The target is bacterial adenylate kinase.

Target sequence: MTVFVAGVHGVGKTHLCQQYASAFPVLHESASSLIQRERTQTAWSLDKRVVDVNDNQNALFRAVRRIALEGDSLLLDGHFVLISESAEFIKLDVQVFESLGLRGVVLLEASPEVIVSRLEKRDYSKSAVNIEGFIKAERNNAENICGALGLNLEILYEPDFEEFSRAVLSMFNSVNREW

Starting nanobody, numbered sequentially along the chain: QVQLVESGGGPVEAGGSLRLSCAASGRTSSILGMAWFRQAPGKEREFLSVLFNPFRSTSIADSVKGRFTMSRDPAKITVYLQMNGLKPEDTAVYYCAAKTRPNGGRYTDPESYDDWGQGTQVTVSS

Backbone model:
């Protein structure tokens, strides 16, 4: 069972997800970490030469499916929109999210000023990124994909831990109306 | 407020088995998860197992993994602790706890739980 936590870099989703996994017995993984680990596990094949979006999507699907088959609940953080090397927005397709078997989506947002401040403190080299445009693109694609898949989407603006955890718990409990 | 009542404790010989029950009543719709702890004489309460969102999120302490199993009754707000291969060092008061608020405390920390039962004694003889 998987809940997806989305938001642009600098919004604070890793911190909240790590705190959640300490307070509730779920696995927390980022999509990038799962992809990297899954591809490293298959890197013993000498035929691997090219990394592309389809290979990453397949790796993510296998990792999430394996976790679900082992009976674990997963809090998966990631994005609906990626930034290319040329600073262009790449919208992820609905098929990526459909394959994950998501229970629901929590989208984290913050003011552009908070996000910029957090990115600058980490000495991030991509200062030319249009943060307001990125926030809008992330929200738009999240809304489109969740609407297409019939997924519950809850958007939280600069939540504290209690607000975040109530949203995540609601997503994990959406189909079990009895205790 | 949730009321919790443990049962099923008692004396048992080493190597034996016991099944503890914890029945919840009161405002049970507020329960986010239920856990088992134990407290041996002169020691702090020890986390054993927790179940959040039945069938979805569970954890069991390494010290009892493979011997203890937590489960629930889907028809009642009741959780169980099946204890197999009991040892004298398992002698303790066993407590059931309920979390009803999504606070930031660790699920292994007794202080993160809101309601507690009175406990049931388990005594394992050699």
């Amino acid at each position: 069972m998987t809940v997806f936590v989305a938001g642009v870099h600098g919004v604070g989703k890793t911190h909240l997800c790590q705190q959640y996994a300490s307070a509730f017995p779920v696995l927390h993984e980022s999509a990038s970490s799962l992809i990297q680990r899954e591809r490293t596990q298959t890197a013993w094949s000498l035929d691997k030469r090219v990394v592309d979006v389809n290979d990453n999507q397949n790796a993510l699907f296998r990792a999430v499916r394996r976790i679900a088959l082992e009976g674990d609940s997963l809090l998966l953080d990631g994005h609906f929109v990626l930034i290319s090397e040329s600073a262009e927005f790449i919208k992820l397709d609905v098929q990526v999210f459909e394959s994950l078997g998501l229970r629901g989506v929590v989208l984290l947002e913050a003011s552009p000023e908070v996000i910029v401040s957090r990115l600058e403190k980490r000495d991030y080299s991509k200062s030319a990124v249009n943060i307001e445009g990125f926030i809008k693109a992330e929200r738009n694609n999240a809304e489109n994909i969740c609407g297409a898949l019939g997924l519950n989407l809850e958007i939280l603006y600069e939540p504290d831990f209690e607000e975040f955890s109530r949203a995540v718990l609601s997503m994990f409990n959406s189909v079990n109306r009895e205790w | 407020q949730v009321q919790l009542v443990e049962s099923g404790g008692g004396p048992v010989e080493a190597g034996g088995s016991l099944r503890l029950s914890c029945a919840a009543s009161g405002r049970t719709s507020s329960i986010l998860g239920m856990a088992w702890f134990r407290q041996a004489p002169g020691k702090e309460r020890e986390f054993l197992s927790v179940l959040f969102n039945p069938f979805r999120s569970t954890s069991i302490a390494d010290s009892v993994k493979g011997r203890f199993t937590m489960s629930r009754d889907p028809a009642k707000i009741t959780v169980y602790l099946q204890m197999n291969g009991l040892k004298p060092e398992d002698t303790a008061v066993y407590y059931c706890a309920a979390k009803t608020r999504p606070n930031g405390g660790r699920y292994t920390d007794p202080e993160s739980y809101d309601d507690w039962g009175q406990g049931t004694q388990v005594t394992v003889s050699s």

Every structure described here, and every gain, loss or tie in binding, is computed rather than measured.

## Round 1: S59R and Y107D

In the binder, S59 of CDR2 grazes target P25. Y107 of CDR3 lies against target A23, F24 and P25 and shares a backbone-to-backbone hydrogen bond with target S22. Given S59R and Y107D, the model expects diminished binding.

No reliable pose emerges, so there are no new contacts to read. Trading an aromatic ring for a charge beside nonpolar residues is plausibly costly, but either edit could be responsible. The starting design remains the running best.

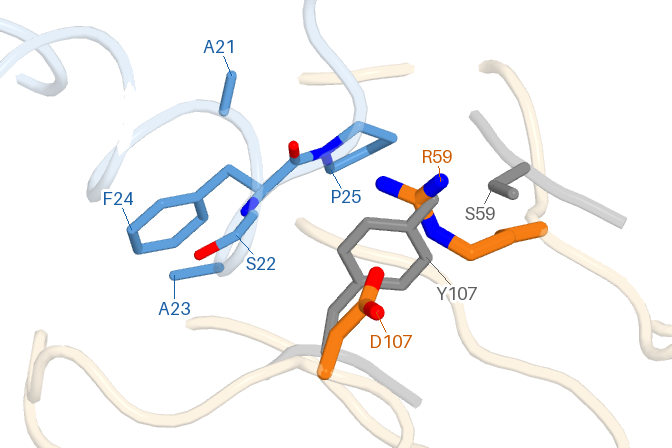
Y107D and S59R near target A21 to P25, with old side chains gray, new ones orange and target residues blue. Here and below, any dashes link polar atoms that lie close in one sampled model; the description keeps to bonds found in a majority of the models.

## Round 2: M34L

Binder M34, in CDR1, rests against target W179. If you make M34L, predicted binding stays about where it is.

Leucine also meets W179. Elsewhere, binder Y107 gains packing with target S22, while binder framework residue R72 loses its contact with W179. Either hydrophobic side chain seems to serve, and we keep M34.

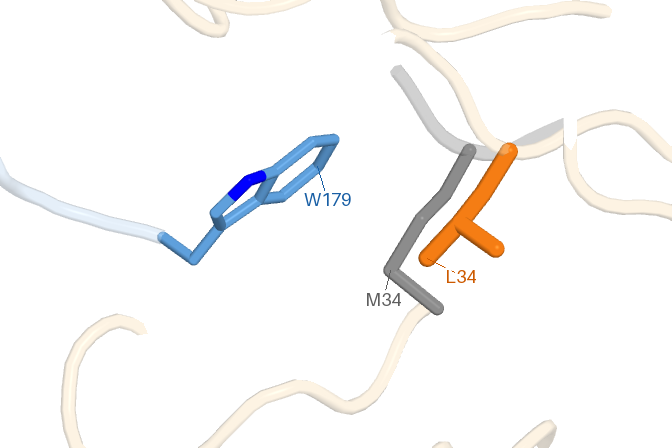
M34L beside target W179.

## Round 3: T28I

Binder T28, also in CDR1, makes no lasting contact with the target. As far as predicted binding goes, T28I is roughly neutral.

Isoleucine finds no steady partner either, which probably explains the tie. Binder I31 slips off target W179 and binder P102 loses a backbone hydrogen bond to target S165, at no evident cost. T28 stays.

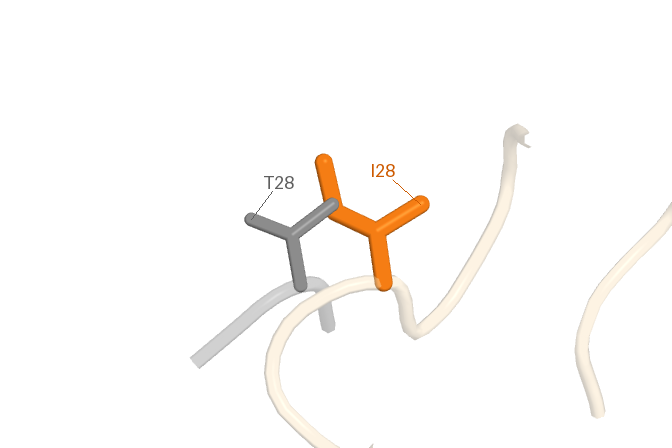
T28I, with no target residue near enough to draw.

## Round 4: N53P

Binder N53, in CDR2, only brushes target N173. Versus the running best, the N53P variant is predicted to be much the stronger binder.

Proline settles against target W179, and binder Y107 adds packing with target S22. The nonpolar ring likely suits tryptophan better than a polar amide does, and its restricted backbone may steady the loop. N53P is carried forward.

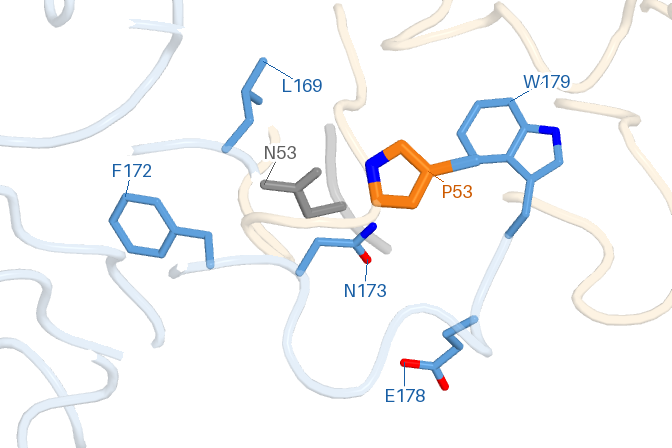
N53P among target L169, F172, N173, E178 and W179.

## Round 5: F52L and R106K

Binder F52, in CDR2, sits against target F24 and P25, while binder R106, in CDR3, leans on target S22. Carrying F52L and R106K, the binder is predicted to underperform the running best.

L52 keeps the same partners, K106 only skims target S22 and A23, and binder K99 loses target F24, although binder P54 picks up target M1. Leucine may cover this patch less well than a flat ring, but the two edits cannot be separated. Neither is kept.

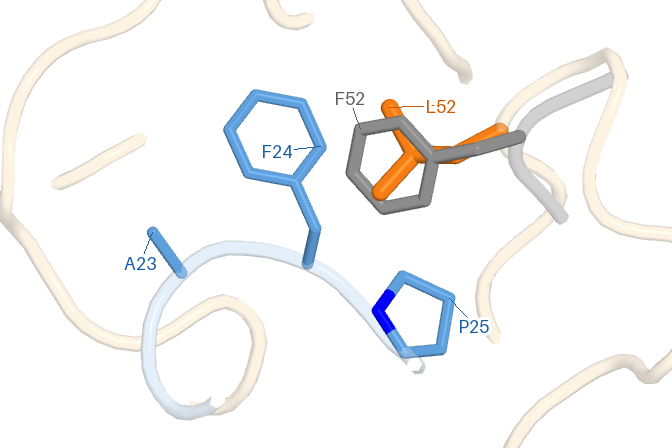
F52L beside target A23, F24 and P25.

## Round 6: P102L

Binder P102, in CDR3, contacts the helical target residues E162, S165 and R166. For P102L, the computed call is better binding.

Leucine holds those contacts and also reaches target F24, while binder P54 gains target L169. The longer hydrophobic side chain probably fills space between the helix and F24. P102L joins the running best.

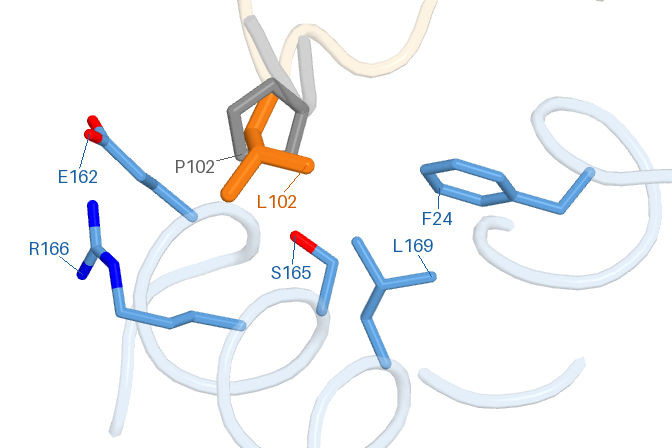
P102L with target F24, E162, S165, R166 and L169.

## Round 7: F52Y

We return to binder F52 and its target partners, F24 and P25. Given F52Y alone, the model expects weaker binding.

Tyrosine touches the same residues, but binder S59 loses its packing with target P25. The only chemical difference is a hydroxyl, which may crowd the patch or be costly to bury. F52 stays.

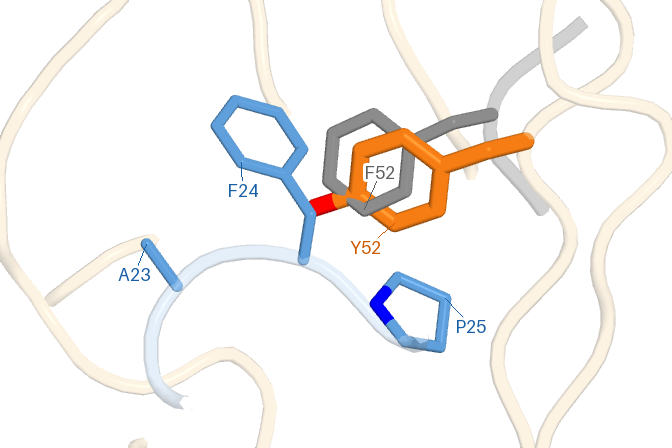
F52Y beside target A23, F24 and P25.

## Round 8: I31N

Binder I31, in CDR1, presses against target W179. If you make I31N, predicted binding falls sharply.

Asparagine leaves W179 and hydrogen-bonds to target N173. The surroundings rearrange: binder L32 gains a backbone hydrogen bond to W179 and binder F55 meets target S73, while binder P54 and S59 lose target F172 and P25, respectively. The new polar contacts apparently cannot repay the lost hydrophobic packing. We keep I31.

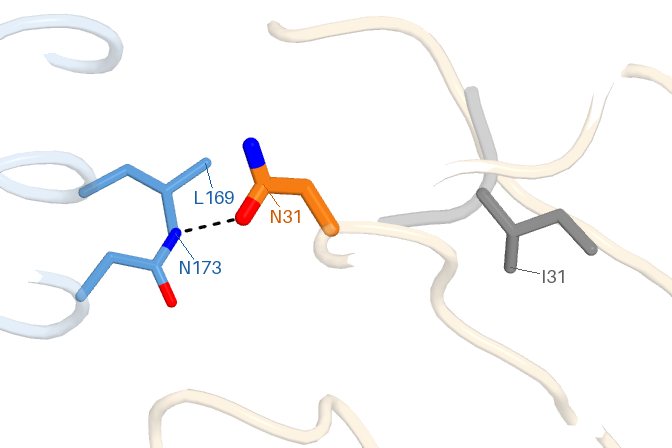
I31N near target L169 and N173, with the old binder laid onto the new pose.

## Round 9: P54A and G105I

Binder P54, in CDR2, lies against target L169, F172 and N173, and binder G105, in CDR3, grazes target S22 and A23. As far as predicted binding goes, P54A with G105I is beneficial.

A54 only brushes target M1, L169, F172 and N173, and I105 hardly reaches target A23. The contacts do not explain the gain, and neither edit can be credited alone. Both are carried forward.

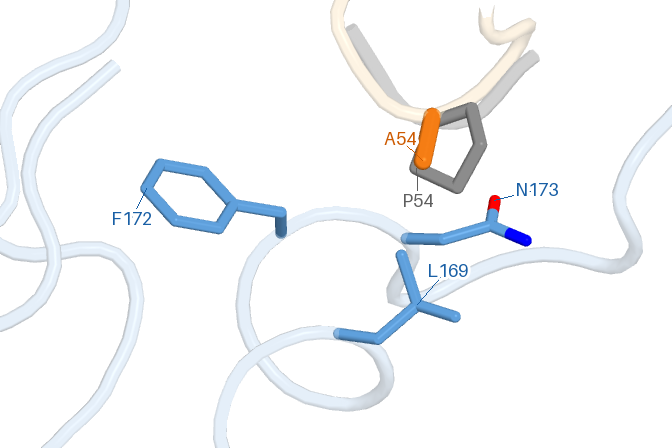
P54A beside target L169, F172 and N173.

## Round 10: L32T and G104N

Binder L32, in CDR1, lightly touches target L169, and binder G104, in CDR3, skims target Q19, A23 and F161. Versus the running best, the variant with L32T and G104N is expected to be the weaker binder.

Yet T32 now packs against target L169, and N104 against target F161. Each brings a polar group to a hydrophobic surface, so either may shed water without compensation. Both edits are dropped.

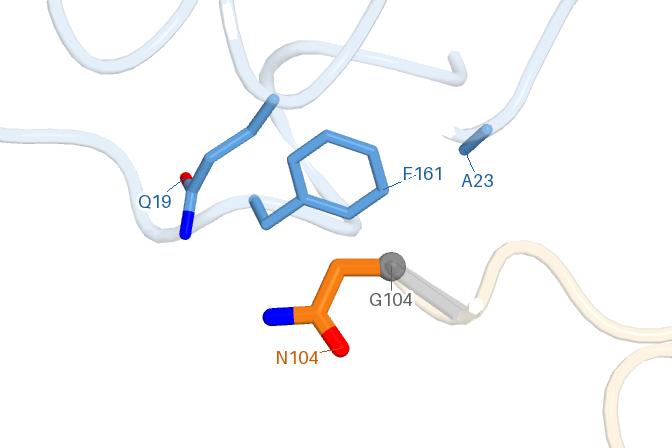
G104N with target Q19, A23 and F161.

## Round 11: R106P

At this stage, binder R106 makes only glancing contact with target S22 and A23. Carrying R106P, the binder about matches the running best in modelled binding.

Proline touches the same residues just as lightly, suggesting that arginine's length and charge contribute little here. The running best is unchanged.

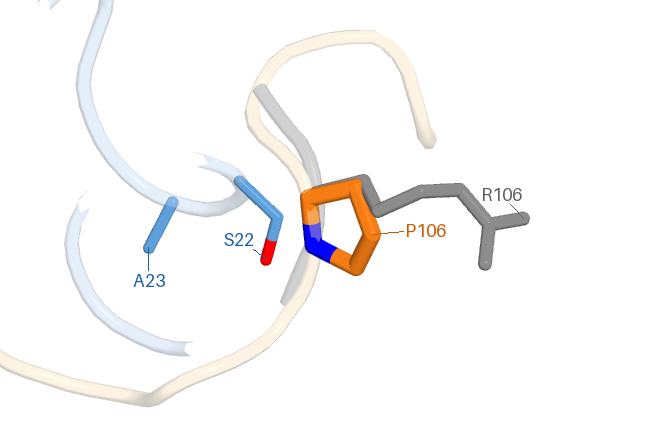
R106P near target S22 and A23.

## Round 12: I31W and P53M

Binder I31 and P53 both rest on target W179. For I31W with P53M, the computed call is far worse binding.

Both replacements still contact W179. Binder K76 even adds a backbone hydrogen bond to it, and binder A54 gains target L169, so the contacts alone do not account for the drop. Extra bulk may spoil the fit, or losing proline may loosen CDR2. Neither edit is kept.

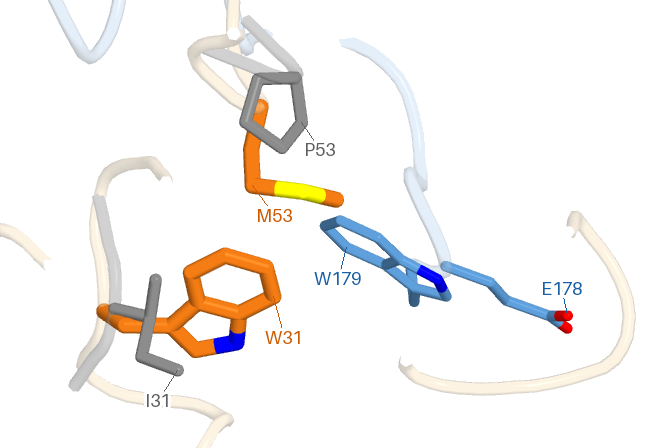
P53M and I31W around target E178 and W179.

## Round 13: Y107I

Binder Y107 spans target A23, F24 and P25, with its backbone hydrogen-bonded to that of target S22. Given Y107I, the model expects greatly diminished binding.

Isoleucine preserves the hydrogen bond and the A23 contact but loses F24 and P25. The ring's reach and broad face therefore seem to matter, which also fits the loss with aspartate in round 1. Y107 stays.

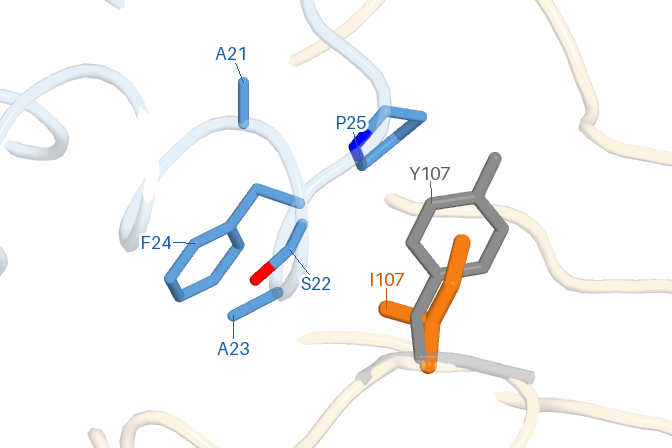
Y107I alongside target A21 to P25.

## Round 14: S57K and G104P

Binder S57, in CDR2, just reaches target G71, and binder G104 lightly touches target Q19, A23 and F161. If you make S57K and G104P, predicted binding goes up.

K57 lies along target G71 and D72 and forms a salt bridge with D72, while P104 packs against target F161. Binder F55 gives up target Y20. Charge pairing and nonpolar packing are both plausible sources of the gain, in unknown shares. Both edits enter the running best.

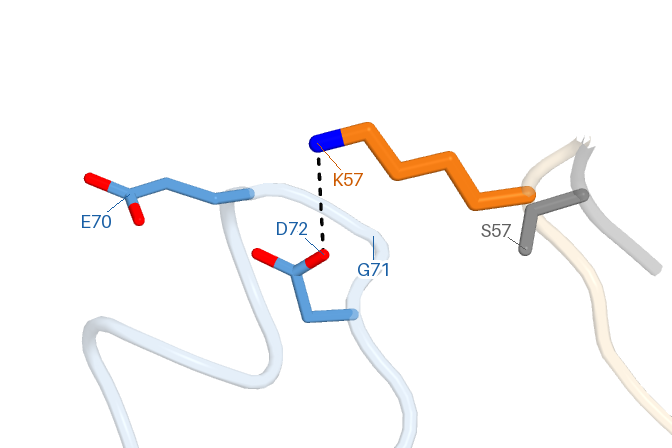
S57K beside target E70, G71 and D72.

## Round 15: L102F

Binder L102 contacts target F24, E162, S165 and R166. As far as predicted binding goes, L102F is about neutral.

Phenylalanine keeps these partners and adds target L169, as do binder L32 and A54. However, binder R56 and K57 lose packing with target M1 and D72, respectively. The gains and losses may cancel, and we keep L102.

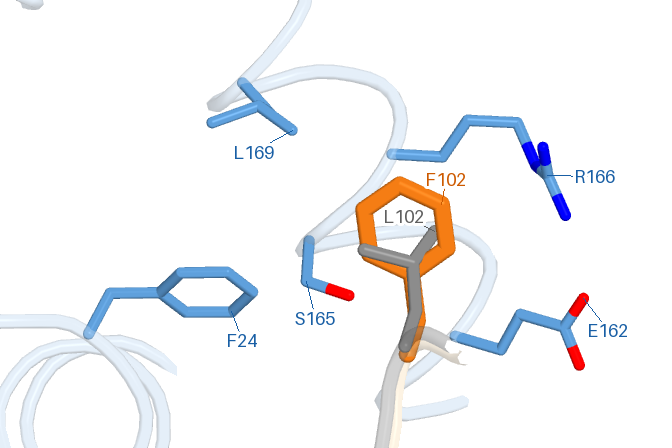
L102F with target F24, E162, S165, R166 and L169.

## Round 16: L32M

Binder L32 grazes target L169 and W179. Versus the running best, the L32M variant is predicted to bind about equally well.

Methionine sits more fully against L169, as threonine does in round 10. Neither variant improves, so closer contact from this position seems to offer little by itself. L32 stays.

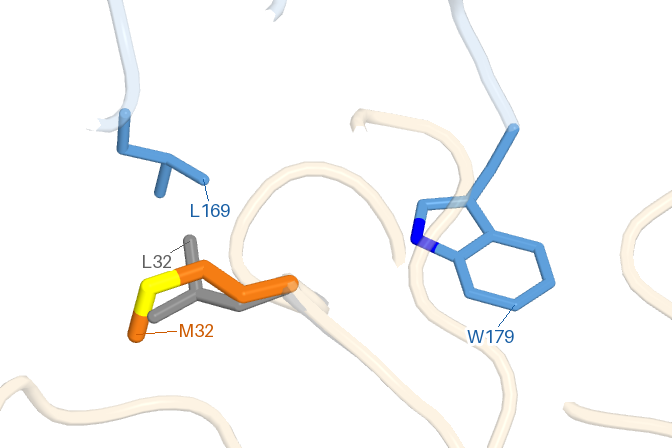
L32M near target L169 and W179.

## Round 17: A54K and N103E

Binder A54 now rests on target N173, and binder N103, in CDR3, brushes target A23 and F161. Carrying A54K and N103E, the binder is predicted to fall short of the running best.

K54 packs against target L169 instead, while E103 keeps the same faint contacts. Binder P53 gains a backbone hydrogen bond to target S174 and binder P104 meets target Q19, but binder R56, K57 and S59 lose packing with target M1, D72 and P25, respectively. Either new charge, placed near nonpolar residues, could be unsettling the fit. Both edits are dropped.

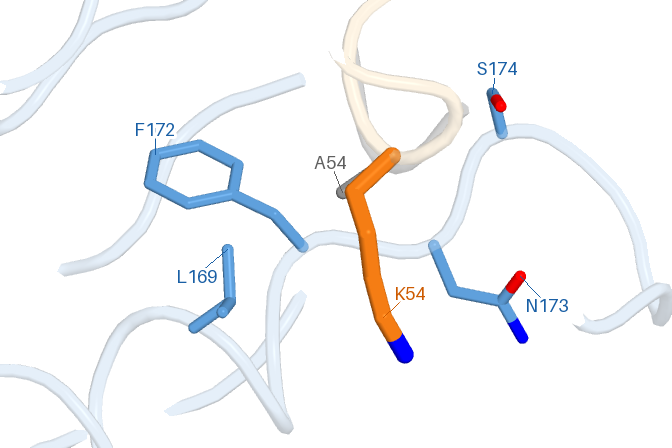
A54K with target L169, F172, N173 and S174.

## What this target wants

The overall best design comes from round 14. It carries N53P, P54A, S57K, P102L, G104P and G105I, and is predicted to bind far better than the start, with a confidently modelled interface.

Final sequence: QVQLVESGGGPVEAGGSLRLSCAASGRTSSILGMAWFRQAPGKEREFLSVLFPAFRKTSIADSVKGRFTMSRDPAKITVYLQMNGLKPEDTAVYYCAAKTRLNPIRYTDPESYDDWGQGTQVTVSS

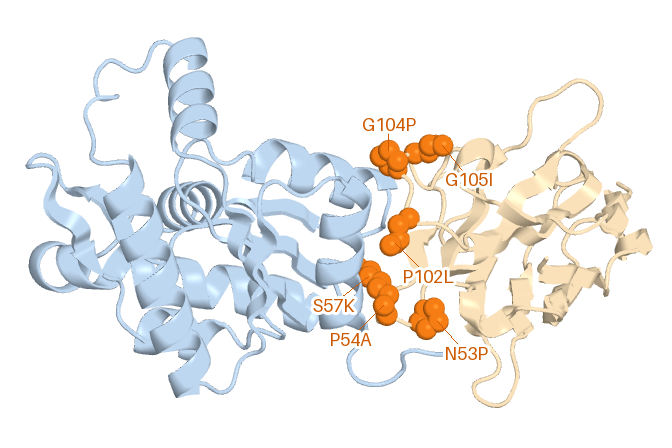
The whole final complex, with the target pale blue, the binder pale orange and side chains that differ from the start as orange spheres.

The predictions favor close hydrophobic packing in two main places. The first is target W179, surrounded by binder I31, M34, L51 and P53 and by framework residues R72, I77 and V79. Isoleucine at 31 and proline at 53 fare best among the residues tried, while 34 accepts methionine or leucine.

The second is target F24 and P25, where the predictions favor aromatic rings on the binder: phenylalanine at 52 and tyrosine at 107, with F55 also in contact. Leucine or phenylalanine at binder position 102 links this patch to the neighboring target helix. Further out, binder K57 facing target D72 and binder P104 facing target F161 are favored as a pair, as are binder A54 and I105.

The predictions argue against a polar residue at binder position 31, a hydroxyl on the ring at 52, removing the ring at 107, and enlarging 31 and 53 together. More tentatively, because those edits come in pairs, they disfavor new polar or charged groups beside target L169 and F161. Throughout, they favor side chains that match the target's shape and chemistry over those that merely add contacts.